Scientist: The target is an Ig-like domain-containing protein from Pseudomonadota: SPPATTPYTDSTAPLMPAAPVIVVNGDETLSISGGVGAAEPGSVISVTFPDGSVGTTAVGSDGSYGPVTSSTPQTTGIVSTVATDVQGNVSP

The starting nanobody, numbered sequentially, is: QVQLQESGGGLVQPGGSLRLSCAASGSTIGNSLLGWYRQAPGKQREPVAISLTGDSALYAEPVKGRFTISRDNAQNKVYLQMNSLKPEDTAVYYCWLFNPPRREKSWGQGTQVTVSS

The two are predicted to dock like this:
Amino acid sequence: SPPATTPYTDSTAPLMPAAPVIVVNGDETLSISGGVGAAEPGSVISVTFPDGSVGTTAVGSDGSYGPVTSSTPQTTGIVSTVATDVQGNVSP
Amino acid sequence: QVQLQESGGGLVQPGGSLRLSCAASGSTIGNSLLGWYRQAPGKQREPVAISLTGDSALYAEPVKGRFTISRDNAQNKVYLQMNSLKPEDTAVYYCWLFNPPRREKSWGQGTQVTVSS
Repeated sequence: SPPATTPYTDSTAPLMPAAPVIVVNGDETLSISGGVGAAEPGSVISVTFPDGSVGTTAVGSDGSYGPVTSSTPQTTGIVSTVATDVQGNVSP
Repeated sequence: QVQLQESGGGLVQPGGSLRLSCAASGSTIGNSLLGWYRQAPGKQREPVAISLTGDSALYAEPVKGRFTISRDNAQNKVYLQMNSLKPEDTAVYYCWLFNPPRREKSWGQGTQVTVSS
């Protein structure tokens, strides 16, 4: 788990999100989602696209999230996801 | 490093309104999660409002319909409009920022909101 800057208020960090489903759209934007059980319900998923832009979404009660779609076409690069729980703790 | 400074807190009667401001310095806020948390005496800090991309936001259930988070990326500020205030809203309110690409969090030092007749 990540080193939380607020361990004094919550001794547990959110679970690392499961590997996301990545879809390359026809206009070369990327859509990122997680299926049922992919992330902790009530948390927020932040997606960083290869161009450095960020999209965010809430995790549903069934643990699914997204799709989070980039606003511009993307090139080859790293897509990363980070979960933030309701207490502000950040996943690895 | 982003530094956050809250203002706008104070003493207000039940049913009243306050607008909190949070000024960010050190970096732009455009790619960041932004939010407001609060901590009442003897309680854990809890989320109040989180600004998402696409002009949407999440609100804690007790404040839905009464509080509105907004941001002004050009001015590097985030706001919390608090209407129909109740004694239960009495707390220190903290501005919070998380930058996902850098995985960096910042907290403000807090502003006291007291709702009392």

Colleague: Every structure and binding effect here is predicted by computation, not measured.

Scientist: What do p.Thr53Ile, p.Asp55Ser and p.Ala57Asp do in the binder's CDR2? Thr53 packs against and hydrogen-bonds to target Thr56; the others lack steady contacts.

Colleague: They are predicted to stabilize the complex, and this design becomes the incumbent. Ile53 keeps backbone hydrogen bonds to target Thr56 and lies along Val54, Gly55 and Thr56, while Ser55 bonds to that threonine's backbone. Asp57 makes no steady contact. Better coverage of this strand probably helps, though no substitution is isolated.

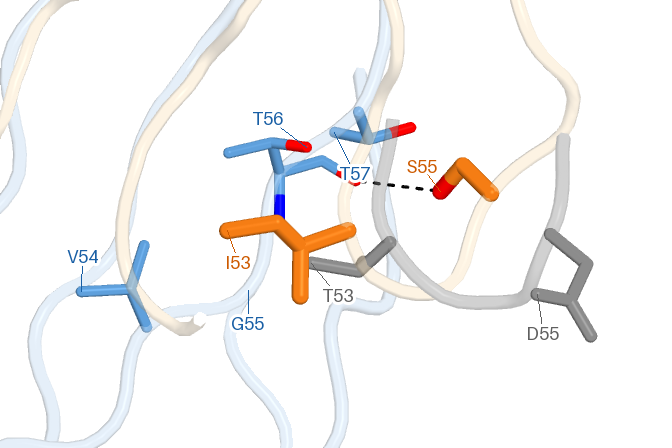
Binder p.Thr53Ile and p.Asp55Ser by target Val54 to Thr57, with old side chains gray, new ones orange and target residues blue. These views use one predicted model apiece and draw its polar contacts as dashes; the text follows the consensus of the predictions, so the two can differ.

Scientist: And p.Pro100Phe in CDR3, where the proline rests on target Ser46?

Colleague: It is computed to be strongly unfavorable, so Pro100 stays. No reliable pose emerges. Phenylalanine may be too bulky, or the loop may need proline's rigidity.

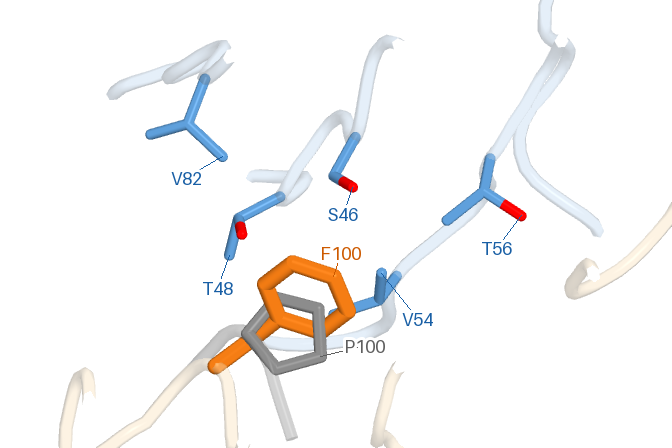
Binder p.Pro100Phe near target Ser46, Thr48 and Val54.

Scientist: What about p.Phe98Tyr with p.Pro101Ile, also in CDR3? Phe98 touches target Val82 and Val90, and Pro101 touches target Thr48 and Val54.

Colleague: This design is superior by the score and takes over. Tyr98 meets target Val82 and Thr84, while Ile101 keeps proline's partners. Its branched hydrocarbon may cover them better, but either substitution could be responsible.

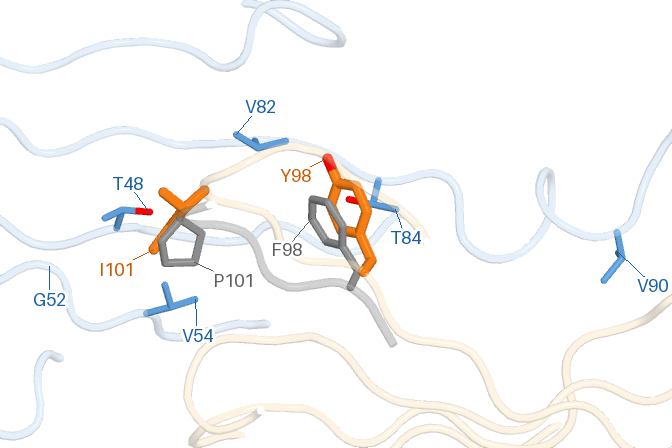
Binder p.Phe98Tyr and p.Pro101Ile with target Thr48, Val54, Val82 and Thr84.

Scientist: Suppose p.Ile53Tyr and p.Ile101Arg replace the isoleucines flanking target Val54?

Colleague: They are predicted to destabilize the complex severely, and both isoleucines remain. The binder's placement becomes uncertain. A large ring and a long, charged chain may fit this valine and threonine surface poorly.

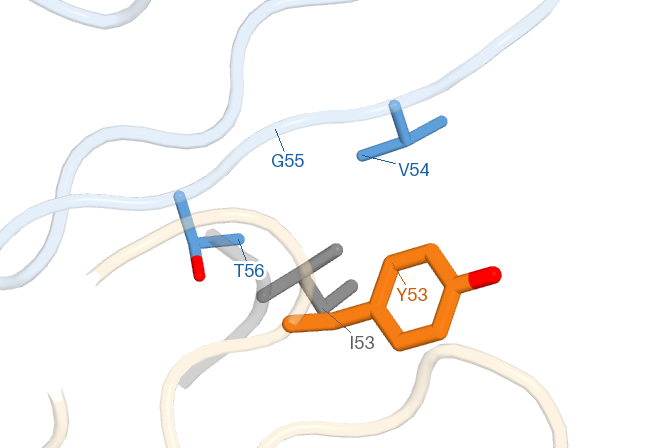
Binder p.Ile53Tyr beside target Val54, Gly55 and Thr56.

Scientist: How does p.Lys105Gly fare? That CDR3 lysine hydrogen-bonds to target Asn89.

Colleague: It is computed to be favorable and joins the incumbent. Gly105 has no steady contact, and binder Tyr98 loosens from target Val82. The contacts don't explain the gain; perhaps glycine lets the loop relax.

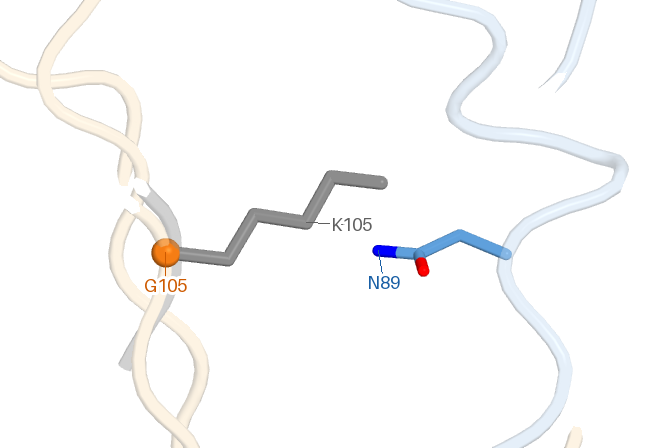
Binder p.Lys105Gly near target Asn89.

Scientist: And p.Ile53Val with p.Ile101Val? Ile53 covers target Val54 to Thr56, and Ile101 covers target Thr48 and Val54.

Colleague: The pair is inferior by the score and is dropped. Binder Val53 retains the backbone bonds but packs only against target Gly55, and Val101 just grazes target Thr48. Binder Asn31 also loses hydrogen bonds. One carbon shorter, valine probably lacks the reach.

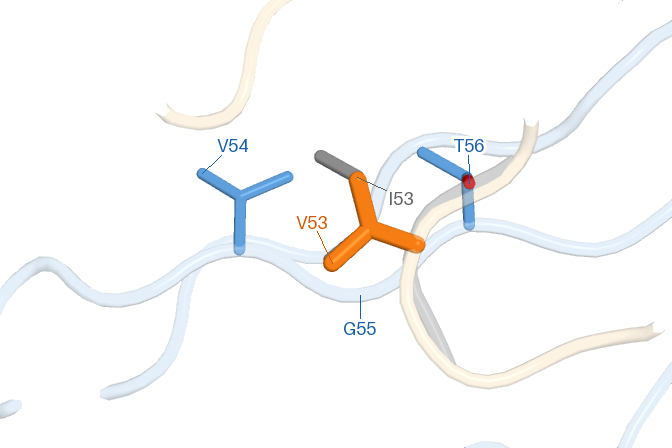
Binder p.Ile53Val beside target Val54, Gly55 and Thr56.

Scientist: What of p.Ile53Arg, p.Leu58Ala and p.Tyr98Asn? Ile53 lines that same strand, CDR2's Leu58 touches target Ala58, and Tyr98 brushes target Val82 and Thr84.

Colleague: Together they are computed to be highly unfavorable, leaving the incumbent in place. No pose is dependable. Adding charge while removing nonpolar surface at several sites is a plausible cause.

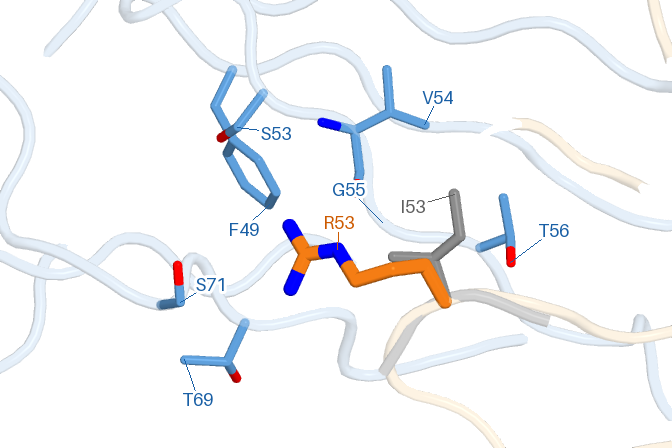
Binder p.Ile53Arg, overlaid on the earlier pose, near target Val54, Gly55 and Thr56.

Scientist: Consider p.Ser55Asp, p.Tyr98Phe and p.Ile101Val. Ser55 bonds to target Thr56's backbone and touches Thr57; binder Tyr98 and Ile101 sit as before.

Colleague: This combination is predicted to destabilize the complex and isn't kept. Asp55 bonds to target Thr57 instead, Phe98 packs against target Val82, Thr84 and Val90, and Val101 makes only glancing contacts. The lost backbone bond and thinner packing at 101 may outweigh phenylalanine's contacts.

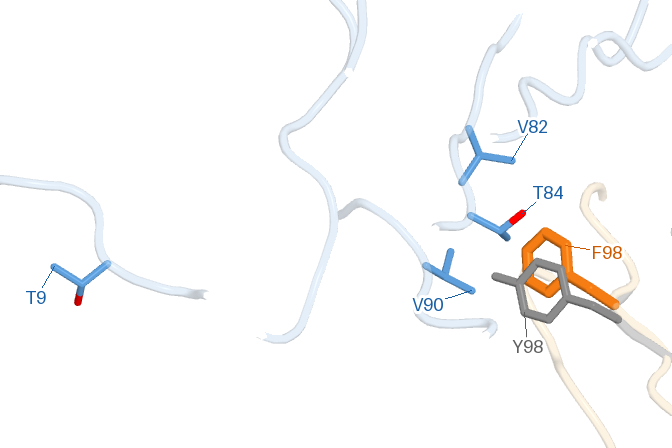
Binder p.Tyr98Phe with target Val82, Thr84 and Val90.

Scientist: And p.Asn31Leu, p.Ile53Thr and p.Ile101Val? Asn31, in CDR1, bonds to the backbone of target Gly52 and Val54, and both isoleucines touch that valine.

Colleague: By the score, this design is inferior, so the incumbent holds. Leu31 only skims the strand, and its side chain cannot hydrogen-bond. Thr53 trades packing for extra bonds to target Thr56, while Val101 reaches only target Thr48. Weaker coverage of target Val54 may be the shared cost.

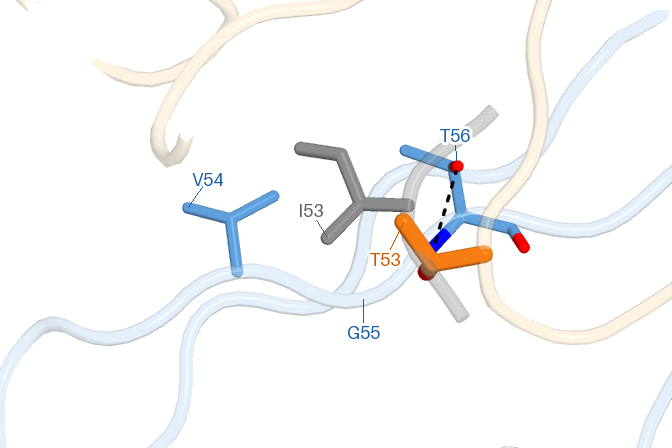
Binder p.Ile53Thr beside target Val54, Gly55 and Thr56.

Scientist: What happens with p.Leu52Pro and p.Leu58Asp in CDR2? Leu52 lies against target Val44, Thr56 and Thr57, and Leu58 against target Ala58.

Colleague: The prediction is a greatly destabilized complex, so both leucines stay. There is no trustworthy pose. Proline may distort CDR2, and aspartate would put charge against a nonpolar partner.

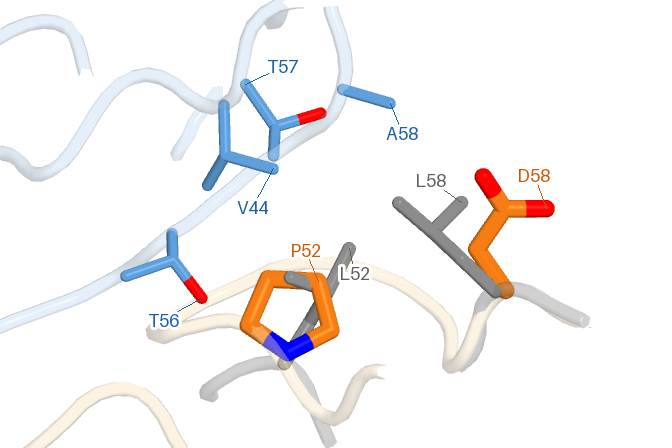
Binder p.Leu52Pro and p.Leu58Asp, overlaid on the earlier pose, near target Val44, Thr56 and Ala58.

Scientist: How about p.Asn31Trp, p.Leu33Asn and p.Leu52His? Asn31 bonds to the target backbone, and both leucines touch target Val44 and Thr56.

Colleague: This design is far inferior by the score and is set aside. Its binding position is unresolved. Polar replacements probably suit target Val44 badly, and tryptophan may crowd the strand.

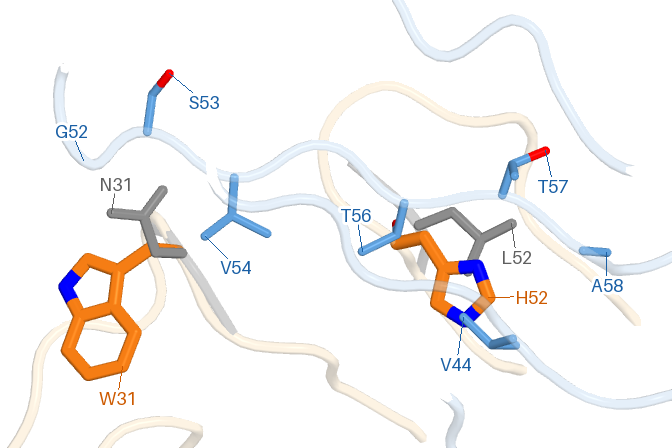
Binder p.Leu52His and p.Asn31Trp, overlaid on the earlier pose, near target Val44, Gly52 and Val54.

Scientist: And p.Leu33Phe with p.Arg103Lys? CDR1's Leu33 meets target Val44, Thr56 and Thr84, while CDR3's Arg103 touches target Thr9.

Colleague: They are computed to be very unfavorable, and neither is retained. Again the pose is uncertain. A rigid ring may not fit leucine's space, although lysine could also be responsible.

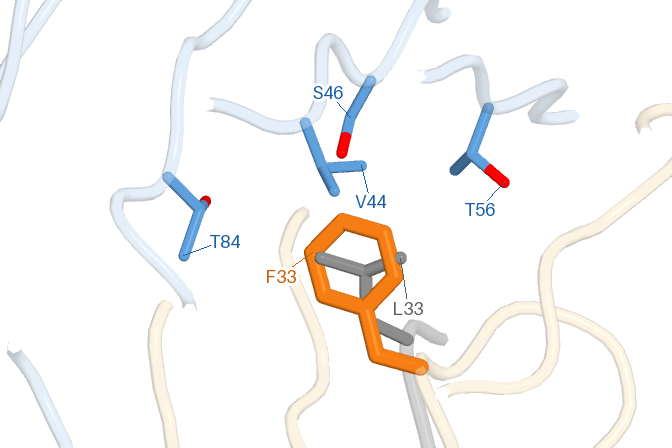
Binder p.Leu33Phe among target Val44, Ser46, Thr56 and Thr84.

Scientist: What do p.Tyr98Thr and p.Arg103Glu do? Tyr98 lightly touches target Val82 and Thr84, and Arg103 still meets target Thr9.

Colleague: They are predicted to destabilize the complex, so the incumbent stands. Neither new residue holds a contact, and binder Asn31 and Leu33 lose some of theirs. Shorter side chains probably cannot span the gap.

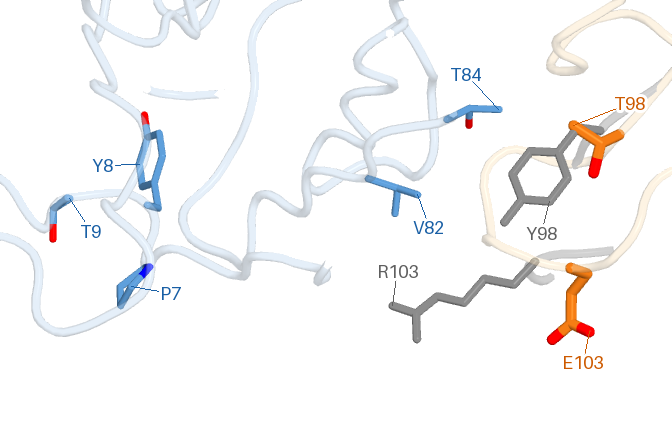
Binder p.Arg103Glu and p.Tyr98Thr near target Thr9, Val82 and Thr84.

Scientist: What about p.Thr28Asp and p.Gly30Arg in CDR1, with p.Ser56Pro in CDR2? None of the old residues has a steady target contact.

Colleague: The set is computed to be favorable and forms the new incumbent. Asp28 and Arg30 make no lasting contact, Pro56 just brushes target Pro92, and binder Asn31 loses its bond to target Gly52. These contacts offer little explanation, though proline might stiffen CDR2 usefully.

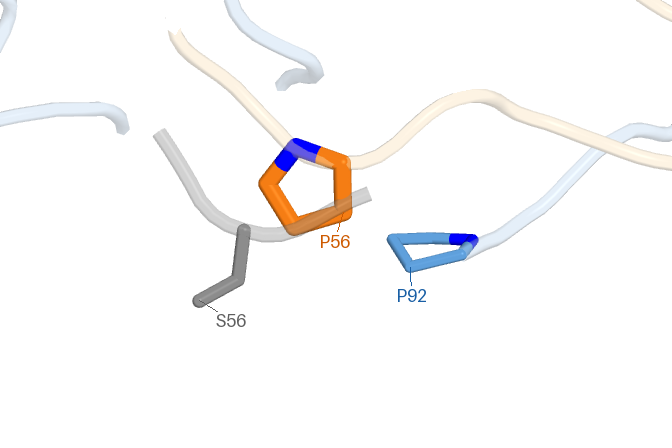
Binder p.Ser56Pro near target Pro92.

Scientist: And p.Ser55Asp with p.Tyr98Phe on this background? Ser55 still bonds to target Thr56's backbone, while Tyr98 now rests on target Pro7.

Colleague: By the score the pair is much inferior, and it is discarded. The pose shifts, with Asp55 bonding to target Thr57 and Phe98 meeting target Val82 and Val90. Serine's bond or tyrosine's hydroxyl may help hold the incumbent's orientation.

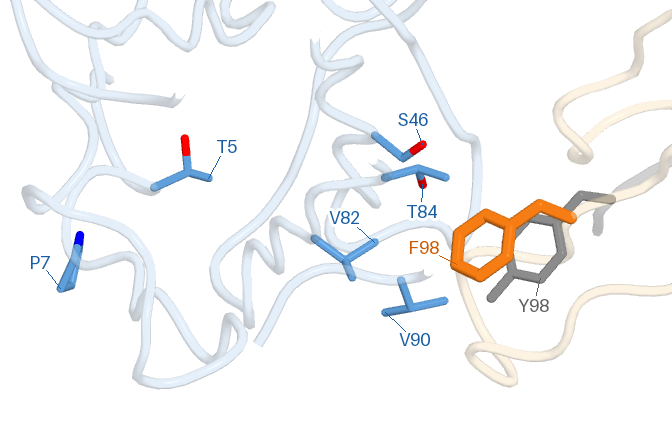
Binder p.Tyr98Phe with target Pro7, Val82 and Val90.

Scientist: How do p.Tyr59Val, p.Arg103Lys and p.Gly105Leu fare? CDR2's Tyr59 shares a backbone hydrogen bond with target Ser91, Arg103 grazes target Val82, and Gly105 has no steady partner.

Colleague: They are predicted to destabilize the complex sharply and aren't adopted. The binder shifts, and none of the new residues keeps a contact. Losing the anchor at target Ser91 or glycine's flexibility could contribute.

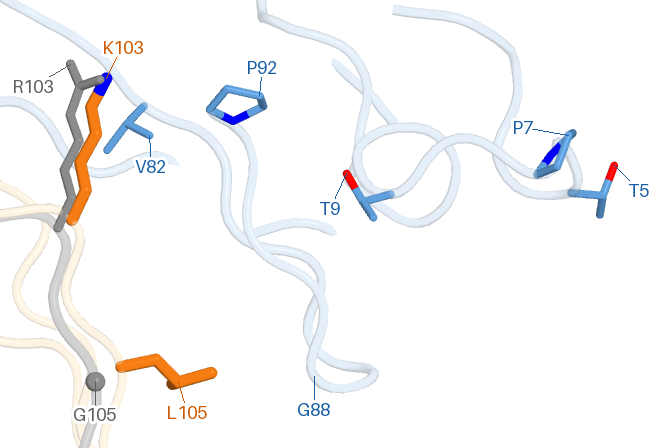
Binder p.Arg103Lys and p.Gly105Leu near target Val82, Gly88 and Pro92.

Scientist: Which design is best overall?

Colleague: It carries p.Thr28Asp, p.Gly30Arg, p.Thr53Ile, p.Asp55Ser, p.Ser56Pro, p.Ala57Asp, p.Phe98Tyr, p.Pro101Ile and p.Lys105Gly. It is far superior to the start by the score, with a confidently predicted interface.

Its sequence is: QVQLQESGGGLVQPGGSLRLSCAASGSDIRNSLLGWYRQAPGKQREPVAISLIGSPDLYAEPVKGRFTISRDNAQNKVYLQMNSLKPEDTAVYYCWLYNPIRREGSWGQGTQVTVSS

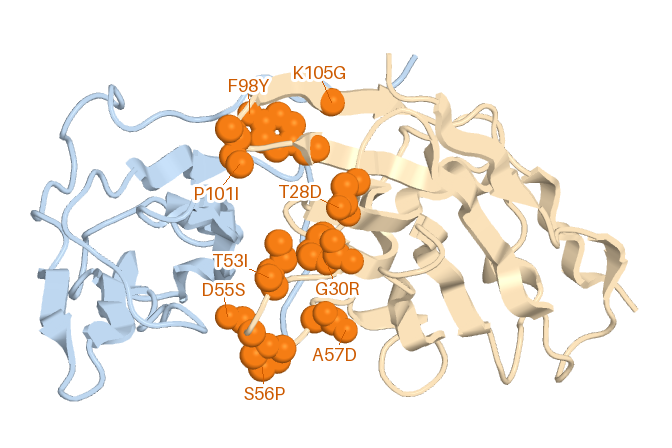
The final complex, with the target pale blue, the binder pale orange and side chains differing from the start as orange spheres.

Scientist: So what does this target want from a binder?

Colleague: The predictions favor medium-sized aliphatic side chains on its strands: binder Leu33 and Leu52 over target Val44 and Thr56, Ile53 and Ile101 around target Val54, and Leu58 at target Ala58. Small polar residues suit the exposed backbone, with binder Asn31 bonding to target Val54 and Ser55 to target Thr56.

In CDR3, they favor Pro100 against target Ser46, Tyr98 by target Pro7, and glycine at 105. Binder Tyr59 and framework Lys64 bond to target Ser91, while framework Tyr37, Arg45, Pro47 and Trp107 meet the target's terminal loops.

They disfavor phenylalanine at binder position 100, and designs that shorten the isoleucines, replace Arg103, or put bulky rings or charges at the aliphatic sites. Most of those substitutions come in groups, so their individual effects remain uncertain.